The starting design is a 125-residue nanobody that sets all three CDRs against a patch of helices and loops on its target, an HTH cro/C1-type domain-containing protein from Oscillospiraceae (the sequence may cover just one domain).

Target: MKKEIRIPAYKRIWCKIRYYQQLNDITNETLAKYLNISVRTLSTYDKDAKNLTLGSIDGFLYNTGLSLEQLNTL

Starting nanobody: QVQLVESGGGLVQAGGSLRLACIASGRTNIVNLMAWFRQAPGKEREFVAAIKLRKGTTYYGESVKGRFTISRDNAKNTVYLQMNRLKPEDTAVYFCAAAKIVVSLRLPESEADFWGQGTQVTVSS

Backbone model:
Amino acid sequence: MKKEIRIPAYKRIWCKIRYYQQLNDITNETLAKYLNISVRTLSTYDKDAKNLTLGSIDGFLYNTGLSLEQLNTL
Amino acid sequence: QVQLVESGGGLVQAGGSLRLACIASGRTNIVNLMAWFRQAPGKEREFVAAIKLRKGTTYYGESVKGRFTISRDNAKNTVYLQMNRLKPEDTAVYFCAAAKIVVSLRLPESEADFWGQGTQVTVSS
Repeated sequence: MKKEIRIPAYKRIWCKIRYYQQLNDITNETLAKYLNISVRTLSTYDKDAKNLTLGSIDGFLYNTGLSLEQLNTL
Repeated sequence: QVQLVESGGGLVQAGGSLRLACIASGRTNIVNLMAWFRQAPGKEREFVAAIKLRKGTTYYGESVKGRFTISRDNAKNTVYLQMNRLKPEDTAVYFCAAAKIVVSLRLPESEADFWGQGTQVTVSS
């Protein structure tokens, strides 16, 4: 069986959320508010974002005005 | 989601000054960059200046650098364009634009998410 080299979907989405944050000068406090999570949870997701919920992603999209497609294509 | 309204256009003599304002309303928290474009009759729309709303970083088109100043007042959701030493070549309809994502300070027209209706600036010799 060939070794699969994949980045999990939740990590790809998390990296794009952080990229958006950097591009647009969003503070950690504001990002956490958009995601409806604590600032500490941001650091947790930097290590492993497996528990990033669709609910948090929806909050982020609502607060930024981005579609899921726009986020995925950053 | 976001409405942009320009004001401050008018007729001015060459060498004079005008200050344009662009007031954003609606869901303004989703906007991260505001910019001015202009379009003279028979010409394509031209980038003029942009400002990042959170940090205030600015960028200017070459034809206006040194003469125009873009600034912001985040409390009023307003961006200004101070236009000094105006030339007849500056005659155009000036448009305010806004973007949700800042990939480049020189905002490509296709990446603007919101547009105003425009305000006429006429510079007479």

All structures and binding effects here are computed predictions, and experiments might show something different. Numbering is sequential along each chain, with no antibody scheme applied.

In CDR1, Arg27 and Asn29 hydrogen-bond to the backbone of target Tyr62 and Asn63 respectively, Ile30 rests on target Thr64 and Gly65, and Asn32 hydrogen-bonds to target Tyr20 and Asn24. In CDR2, Lys52 and Lys55 form salt bridges with target Asp25, while Arg54 lies across target Asp25 and Ile26 and hydrogen-bonds to target Tyr34. In CDR3, Lys100 reaches target Gly65 and Gln70, Ile101 sits against target Leu66 and Leu74, and the Val102 backbone hydrogen-bonds to target Asn24. Each step mutates the parent, meaning the best design so far.

Step 1 combines Ile30→Asn with Asp113→Leu, and the predicted effect is much weaker binding. In the parent, Ile30 covers target Thr64 and Gly65, whereas Asp113 in CDR3 only grazes target Gln70. The mutant cannot be placed reliably. Losing the nonpolar isoleucine is a plausible cause, but the two mutations cannot be separated.

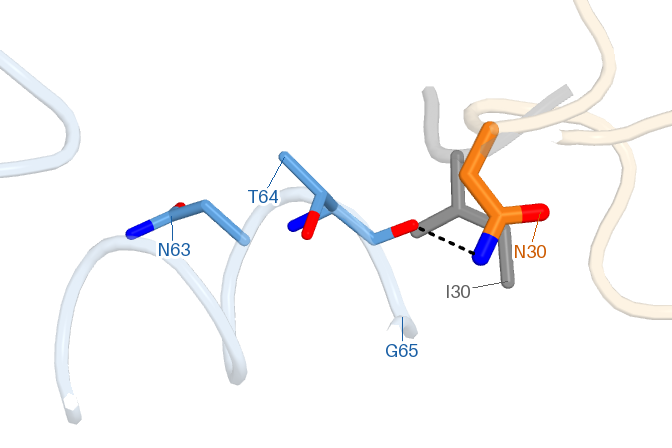
Ile30→Asn near target Asn63, Thr64 and Gly65, with the old side chain gray, the new one orange and target residues blue. Each close-up shows one of several predicted models, with close polar atoms joined by dashes; the text goes by what most predictions agree on, which may be fewer bonds.

For step 2, Ile101→Pro, predicted binding is far lower. Isoleucine meets target Leu66 and Leu74, and the proline version has no trustworthy pose. Proline has less reach and restricts the backbone, either of which could spoil the fit of CDR3.

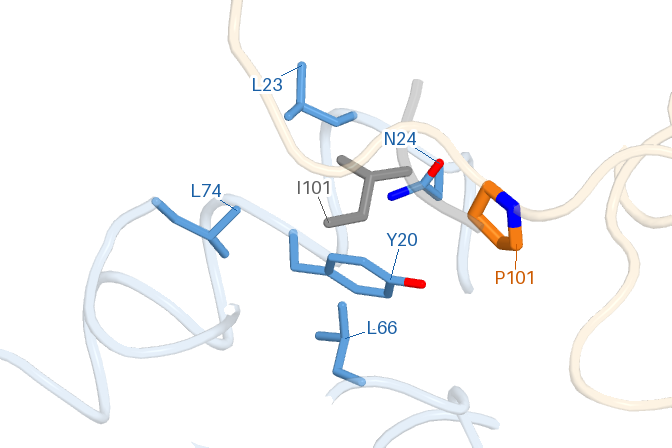
Ile101→Pro with target Tyr20, Leu66 and Leu74.

When step 3 introduces Asn29→Asp, modelled binding holds about steady, so the parent stays. The hydrogen bond to the backbone of target Asn63 fades to a marginal contact, while binder Ile101 picks up target Tyr20. That CDR1 bond appears dispensable.

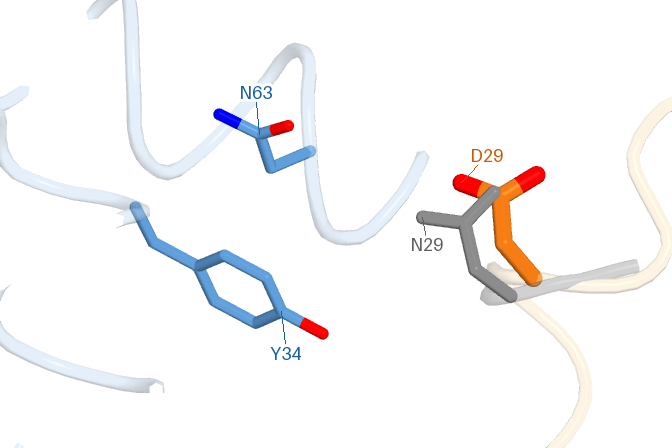
Asn29→Asp with target Tyr34 and Asn63.

Given Val102→Phe in step 4, expected binding drops. The backbone hydrogen bond to target Asn24 is lost, and the ring only brushes target Leu23 and Asn24. Binder Ile101 again gains target Tyr20, without rescuing the design. The bulky ring may be pushing the CDR3 backbone out of position.

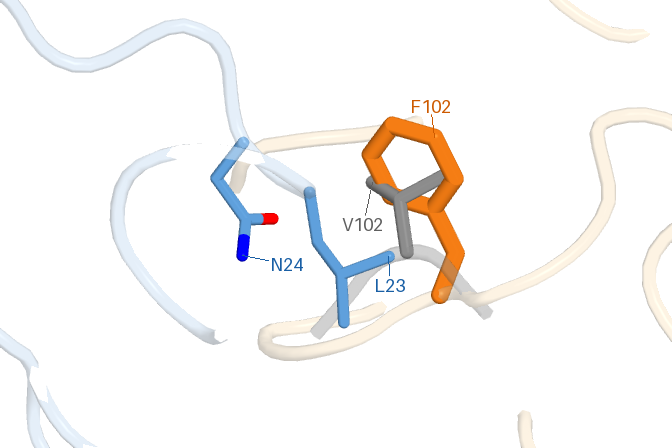
Val102→Phe beside target Leu23 and Asn24.

From what the model says, step 5, Val103→Tyr, likely enhances binding by a large margin. Valine hardly reaches target Leu23, whereas tyrosine lies against it, suggesting that the larger ring covers hydrophobic surface that CDR3 was leaving unused. Binder Asn32 loses its hydrogen bond to target Asn24. Binder Ile101 gains target Tyr20, but it also does so in steps 3 and 4, so that is unlikely to explain the gain. This becomes the parent.

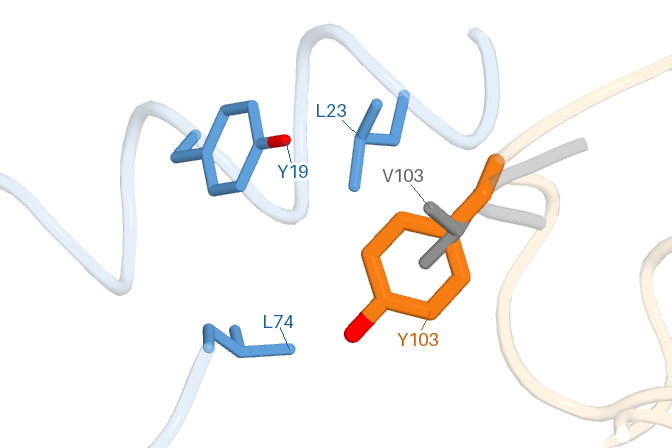
Val103→Tyr with target Tyr19, Leu23 and Leu74.

Step 6 is Arg27→Lys, and the affinity prediction comes back essentially flat. Lysine keeps the hydrogen bond to the backbone of target Tyr62 and adds packing there, while binder Lys100 settles against target Gly65. Either long, basic donor seems adequate, and the parent keeps arginine.

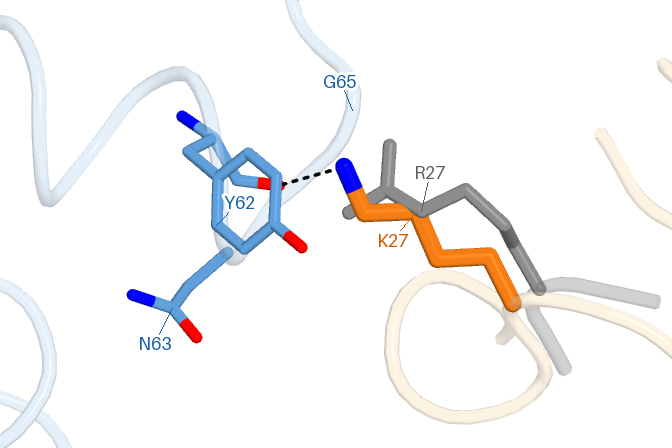
Arg27→Lys near target Tyr62, Asn63 and Gly65.

In step 7, Val102→Ala is predicted to give stronger binding. Both residues make the same backbone hydrogen bond to target Asn24, so the contacts do not explain the gain. Considering the phenylalanine result, a small side chain may simply be easier to accommodate. Ala102 joins Tyr103 in the parent.

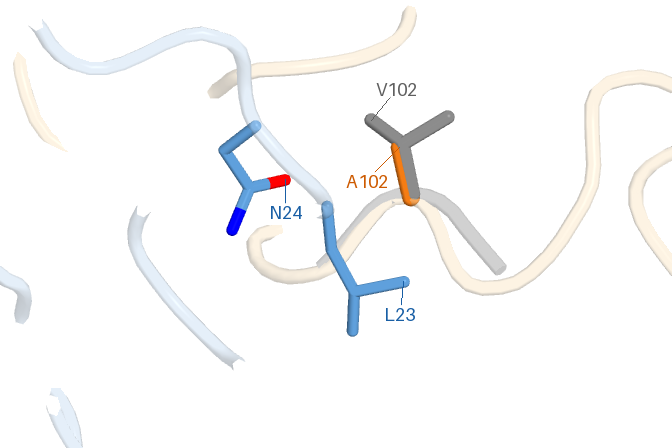
Val102→Ala beside target Leu23 and Asn24.

For step 8, Ile101→Gly, computed binding is much lower. Isoleucine fits against target Tyr20, Leu66 and Leu74, while glycine merely skims target Tyr20 and Asn24. Binder Lys100 gains hydrogen bonds to target Tyr20 and Gln70, and binder Asn29 loses its bond to target Asn63. The new polar contacts apparently cannot replace a side chain covering this hydrophobic patch.

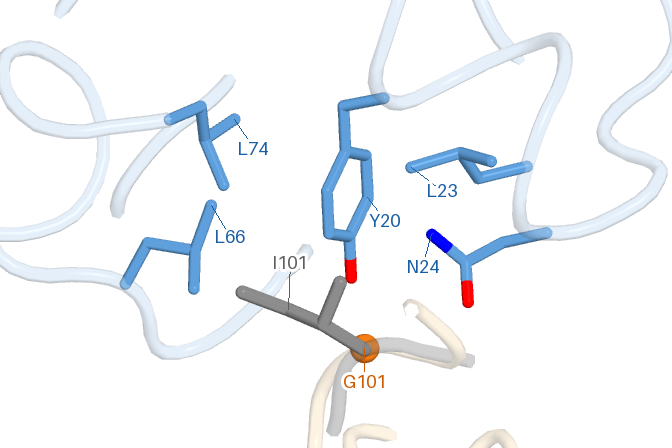
Ile101→Gly with target Tyr20, Asn24, Leu66 and Leu74.

When step 9 introduces Lys55→Arg and Ile101→Phe, predicted binding declines sharply. Arg55 stays against target Asp25 and adds a salt bridge that the current parent's lysine lacks. Phe101 keeps target Tyr20 and Leu74 but loses Leu66. Next door, Ala102 loses its bond to target Asn24, and Tyr103 leaves target Leu23 while gaining a hydrogen bond to the backbone of target Thr73. This looks like an oversized ring displacing CDR3, although neither mutation is tested alone.

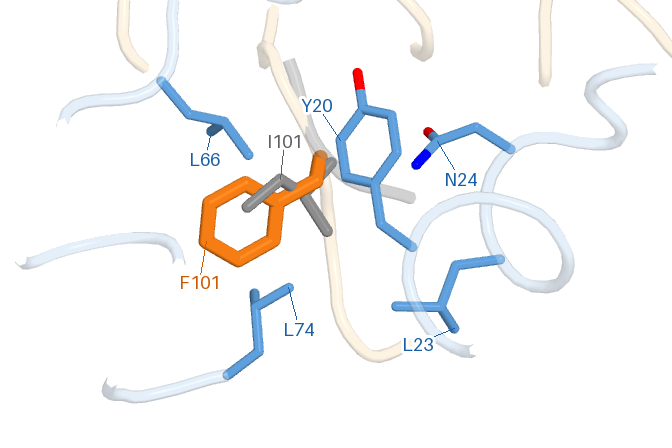
Ile101→Phe among target Tyr20, Leu23, Asn24, Leu66 and Leu74.

Given Arg54→Asp and Tyr103→Ser in step 10, modelled binding drops steeply. Asp54 gives up target Asp25 and Tyr34, stays on Ile26, and hydrogen-bonds to target Thr27 and Thr30. Ser103 scarcely reaches target Leu23, where tyrosine covers both Leu23 and Leu74. Binder Lys100 also loses its bond to target Gly65, and binder Ile101 loses target Leu66. Charge repulsion near target Asp25 and lost aromatic packing could both contribute.

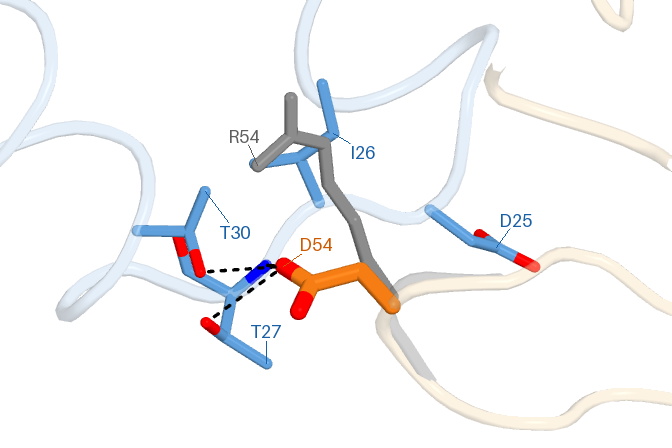
Arg54→Asp with target Asp25, Ile26, Thr27 and Thr30, the old binder overlaid on the new pose.

According to the model, step 11, Arg54→Lys with Lys100→Arg, likely diminishes binding. Lys54 still lies on target Asp25 and Ile26 but misses the hydrogen bond to Tyr34. Arg100 keeps the bond to the backbone of target Gly65 and trades packing against Leu66 for a bond to Gln70. Both swaps preserve charge, so side-chain shape seems to matter at one or both sites.

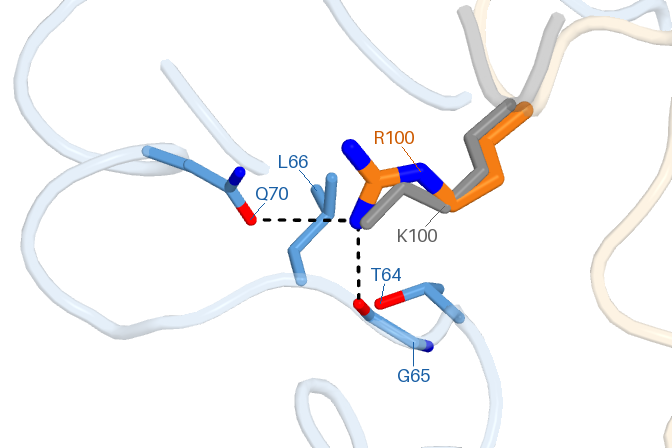
Lys100→Arg near target Gly65, Leu66 and Gln70.

Step 12 is Asn32→Trp, and predicted affinity is down by a large margin. Tryptophan keeps the hydrogen bond to target Tyr20 and the packing against Asn24, and extends onto target Ile26. The backbone of binder Lys100 gains bonds to target Tyr20 and Asn24. However, binder Arg54 loses target Asp25, Ile26 and Tyr34, which suggests that the indole takes space CDR2 needs.

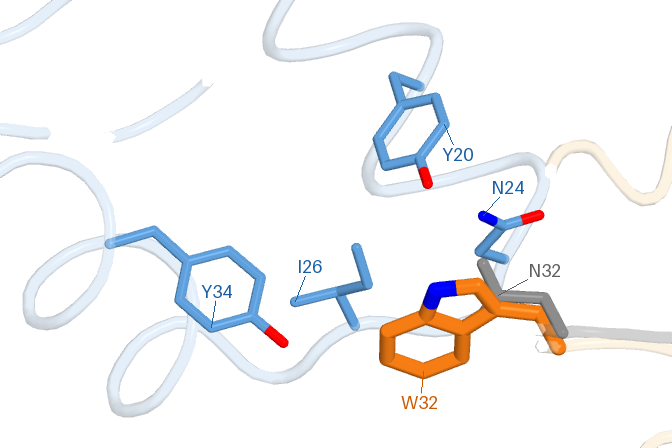
Asn32→Trp with target Tyr20, Asn24, Ile26 and Tyr34.

Step 13 makes Asn32→His, and the predicted effect is weaker binding. Histidine likewise retains target Tyr20 and Asn24 and reaches Ile26, and the Lys100 backbone gains a bond to target Asn24. Binder Arg54 loses only its bond to target Tyr34, while binder Ile30 comes off target Gly65. A smaller ring with a milder penalty than tryptophan fits the crowding explanation.

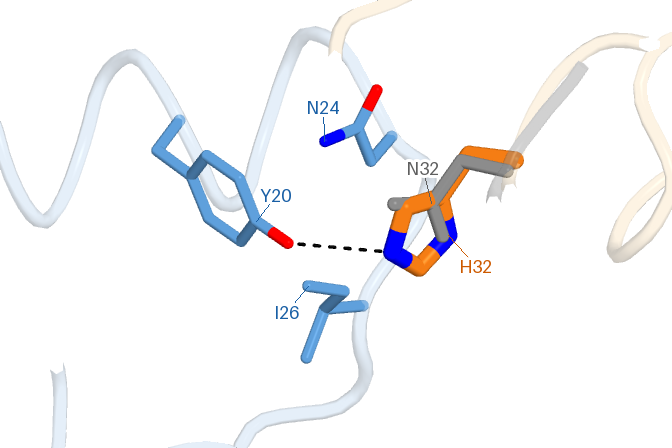
Asn32→His with target Tyr20, Asn24 and Ile26.

For step 14, Ala102→His, expected binding is far lower. The backbone bond to target Asn24 gives way to a bond with the backbone of target Leu23, and binder Lys52 loses its own bond to that backbone. Binder Asn32 regains a hydrogen bond to target Asn24, but the design still suffers. As with phenylalanine, a ring at 102 seems to disturb a close backbone approach.

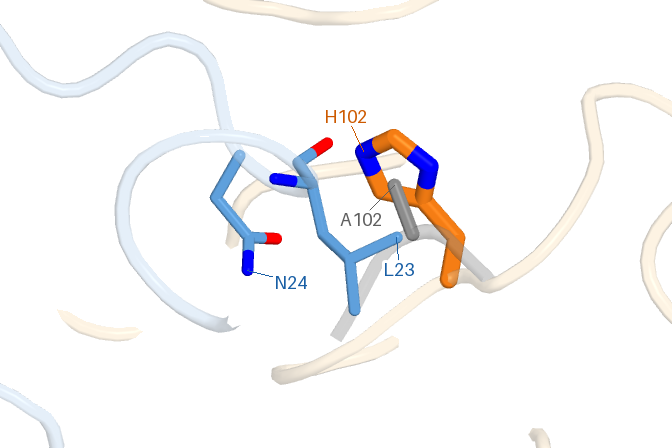
Ala102→His beside target Leu23 and Asn24.

When step 15 brings in Lys100→Gly, computed binding declines heavily. Lysine hydrogen-bonds to the backbone of target Gly65 and leans on Leu66, a dual role that suits an amine on a long hydrocarbon stem. Glycine only grazes target Tyr20 and Asn24, and it may also loosen the loop.

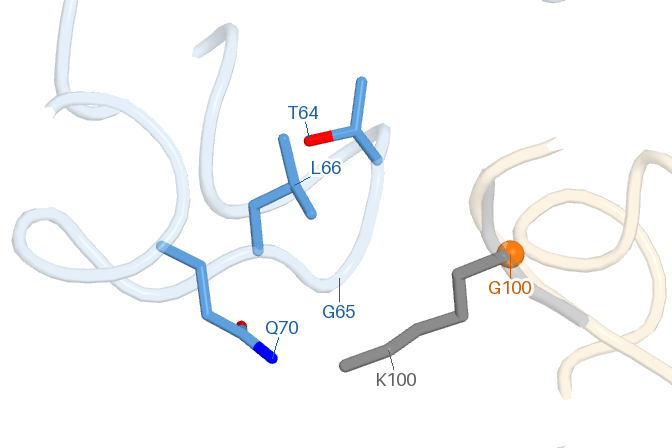
Lys100→Gly near target Gly65, Leu66 and Gln70.

Given Thr57→Ser in step 16, predicted binding stays about level. Neither residue has a lasting target contact from this CDR2 position, so a conservative swap plausibly changes little. The parent keeps threonine.

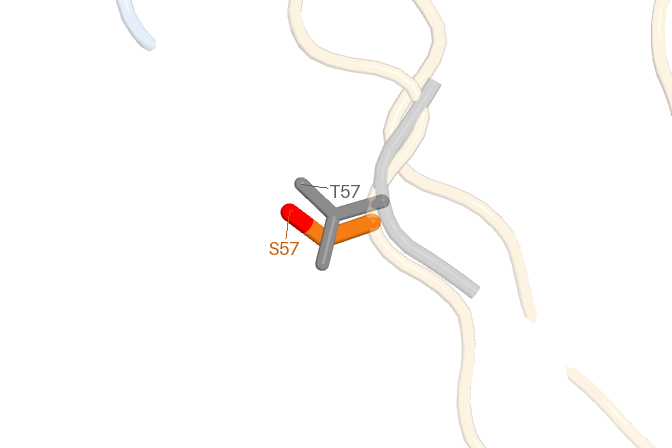
Thr57→Ser, with no target residue close enough to draw.

The model suggests that step 17, Leu33→Gly, likely diminishes binding. Neither residue consistently touches the target, yet binder Asn29 loses its bond to target Asn63 and binder Tyr103 comes off target Leu74, while Lys100 gains a bond to target Gln70. This CDR1 leucine may help hold the binding loops in shape.

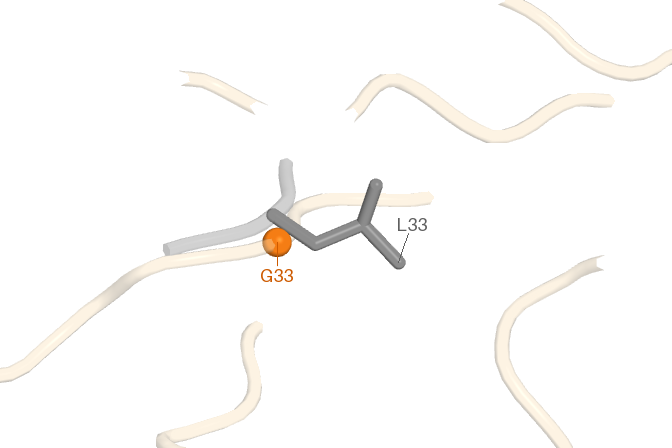
Leu33→Gly, with no target residue near enough to show.

Step 18 pairs Ile101→Val with Glu111→Arg, and the affinity prediction goes up. Valine keeps the contacts with target Tyr20, Leu66 and Leu74, and CDR3 position 111 has no persistent target contact before or after. Binder Lys100 gains a hydrogen bond to target Gln70, while Tyr103 loses target Leu23. A better fit at 101 or an indirect effect of the charge reversal could be responsible, but the contacts do not settle it. Both mutations are kept.

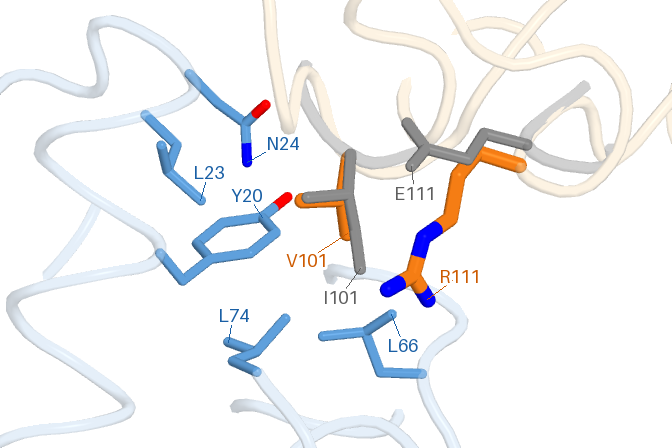
Ile101→Val and Glu111→Arg, shown with target Tyr20, Leu23, Leu66 and Leu74.

The best design overall carries Ile101→Val, Val102→Ala, Val103→Tyr and Glu111→Arg, all in CDR3. It has a confidently modelled interface and is predicted to bind far better than the starting nanobody.

Final nanobody: QVQLVESGGGLVQAGGSLRLACIASGRTNIVNLMAWFRQAPGKEREFVAAIKLRKGTTYYGESVKGRFTISRDNAKNTVYLQMNRLKPEDTAVYFCAAAKVAYSLRLPESRADFWGQGTQVTVSS

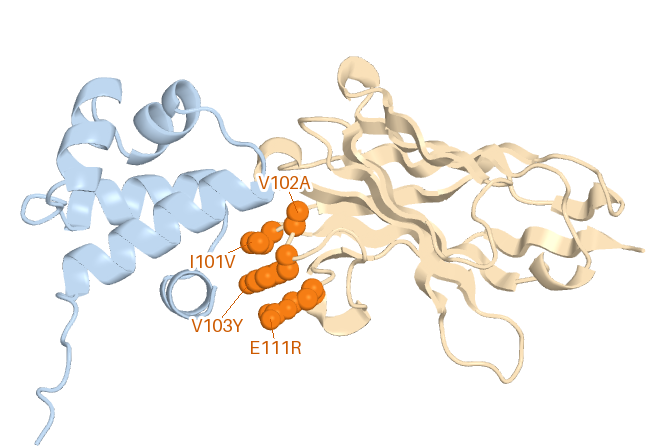
The whole final complex, with the target pale blue, the binder pale orange and side chains that differ from the start as orange spheres.

Against this target, the predictions favor a closely fitted CDR3 stretch from 100 to 103. Position 100 suits lysine, which reaches the backbone of target Gly65 while lying against Leu66. Position 101 suits a branched aliphatic residue, valine or isoleucine, on the target patch of Tyr20, Leu66 and Leu74. Position 102 does best small, with its backbone bonded to target Asn24. The place for bulk is 103, where tyrosine can meet target Leu23 or Leu74.

Around that core, the favored designs keep Ile30 on target Thr64 and Gly65, a compact polar Asn32, the apparently supporting Leu33, and a basic CDR2 around target Asp25, with Arg54 reaching target Tyr34. Binder positions 27, 29 and 57 tolerate the similar residues tried. The predictions argue against glycine at 33, 100 or 101, proline at 101, and rings at 32 or 102. Phenylalanine at 101 and an acid at 54 also look unfavorable, though each appears only alongside another mutation. Be wary of any larger side chain whose new contacts come at the expense of a neighbor's.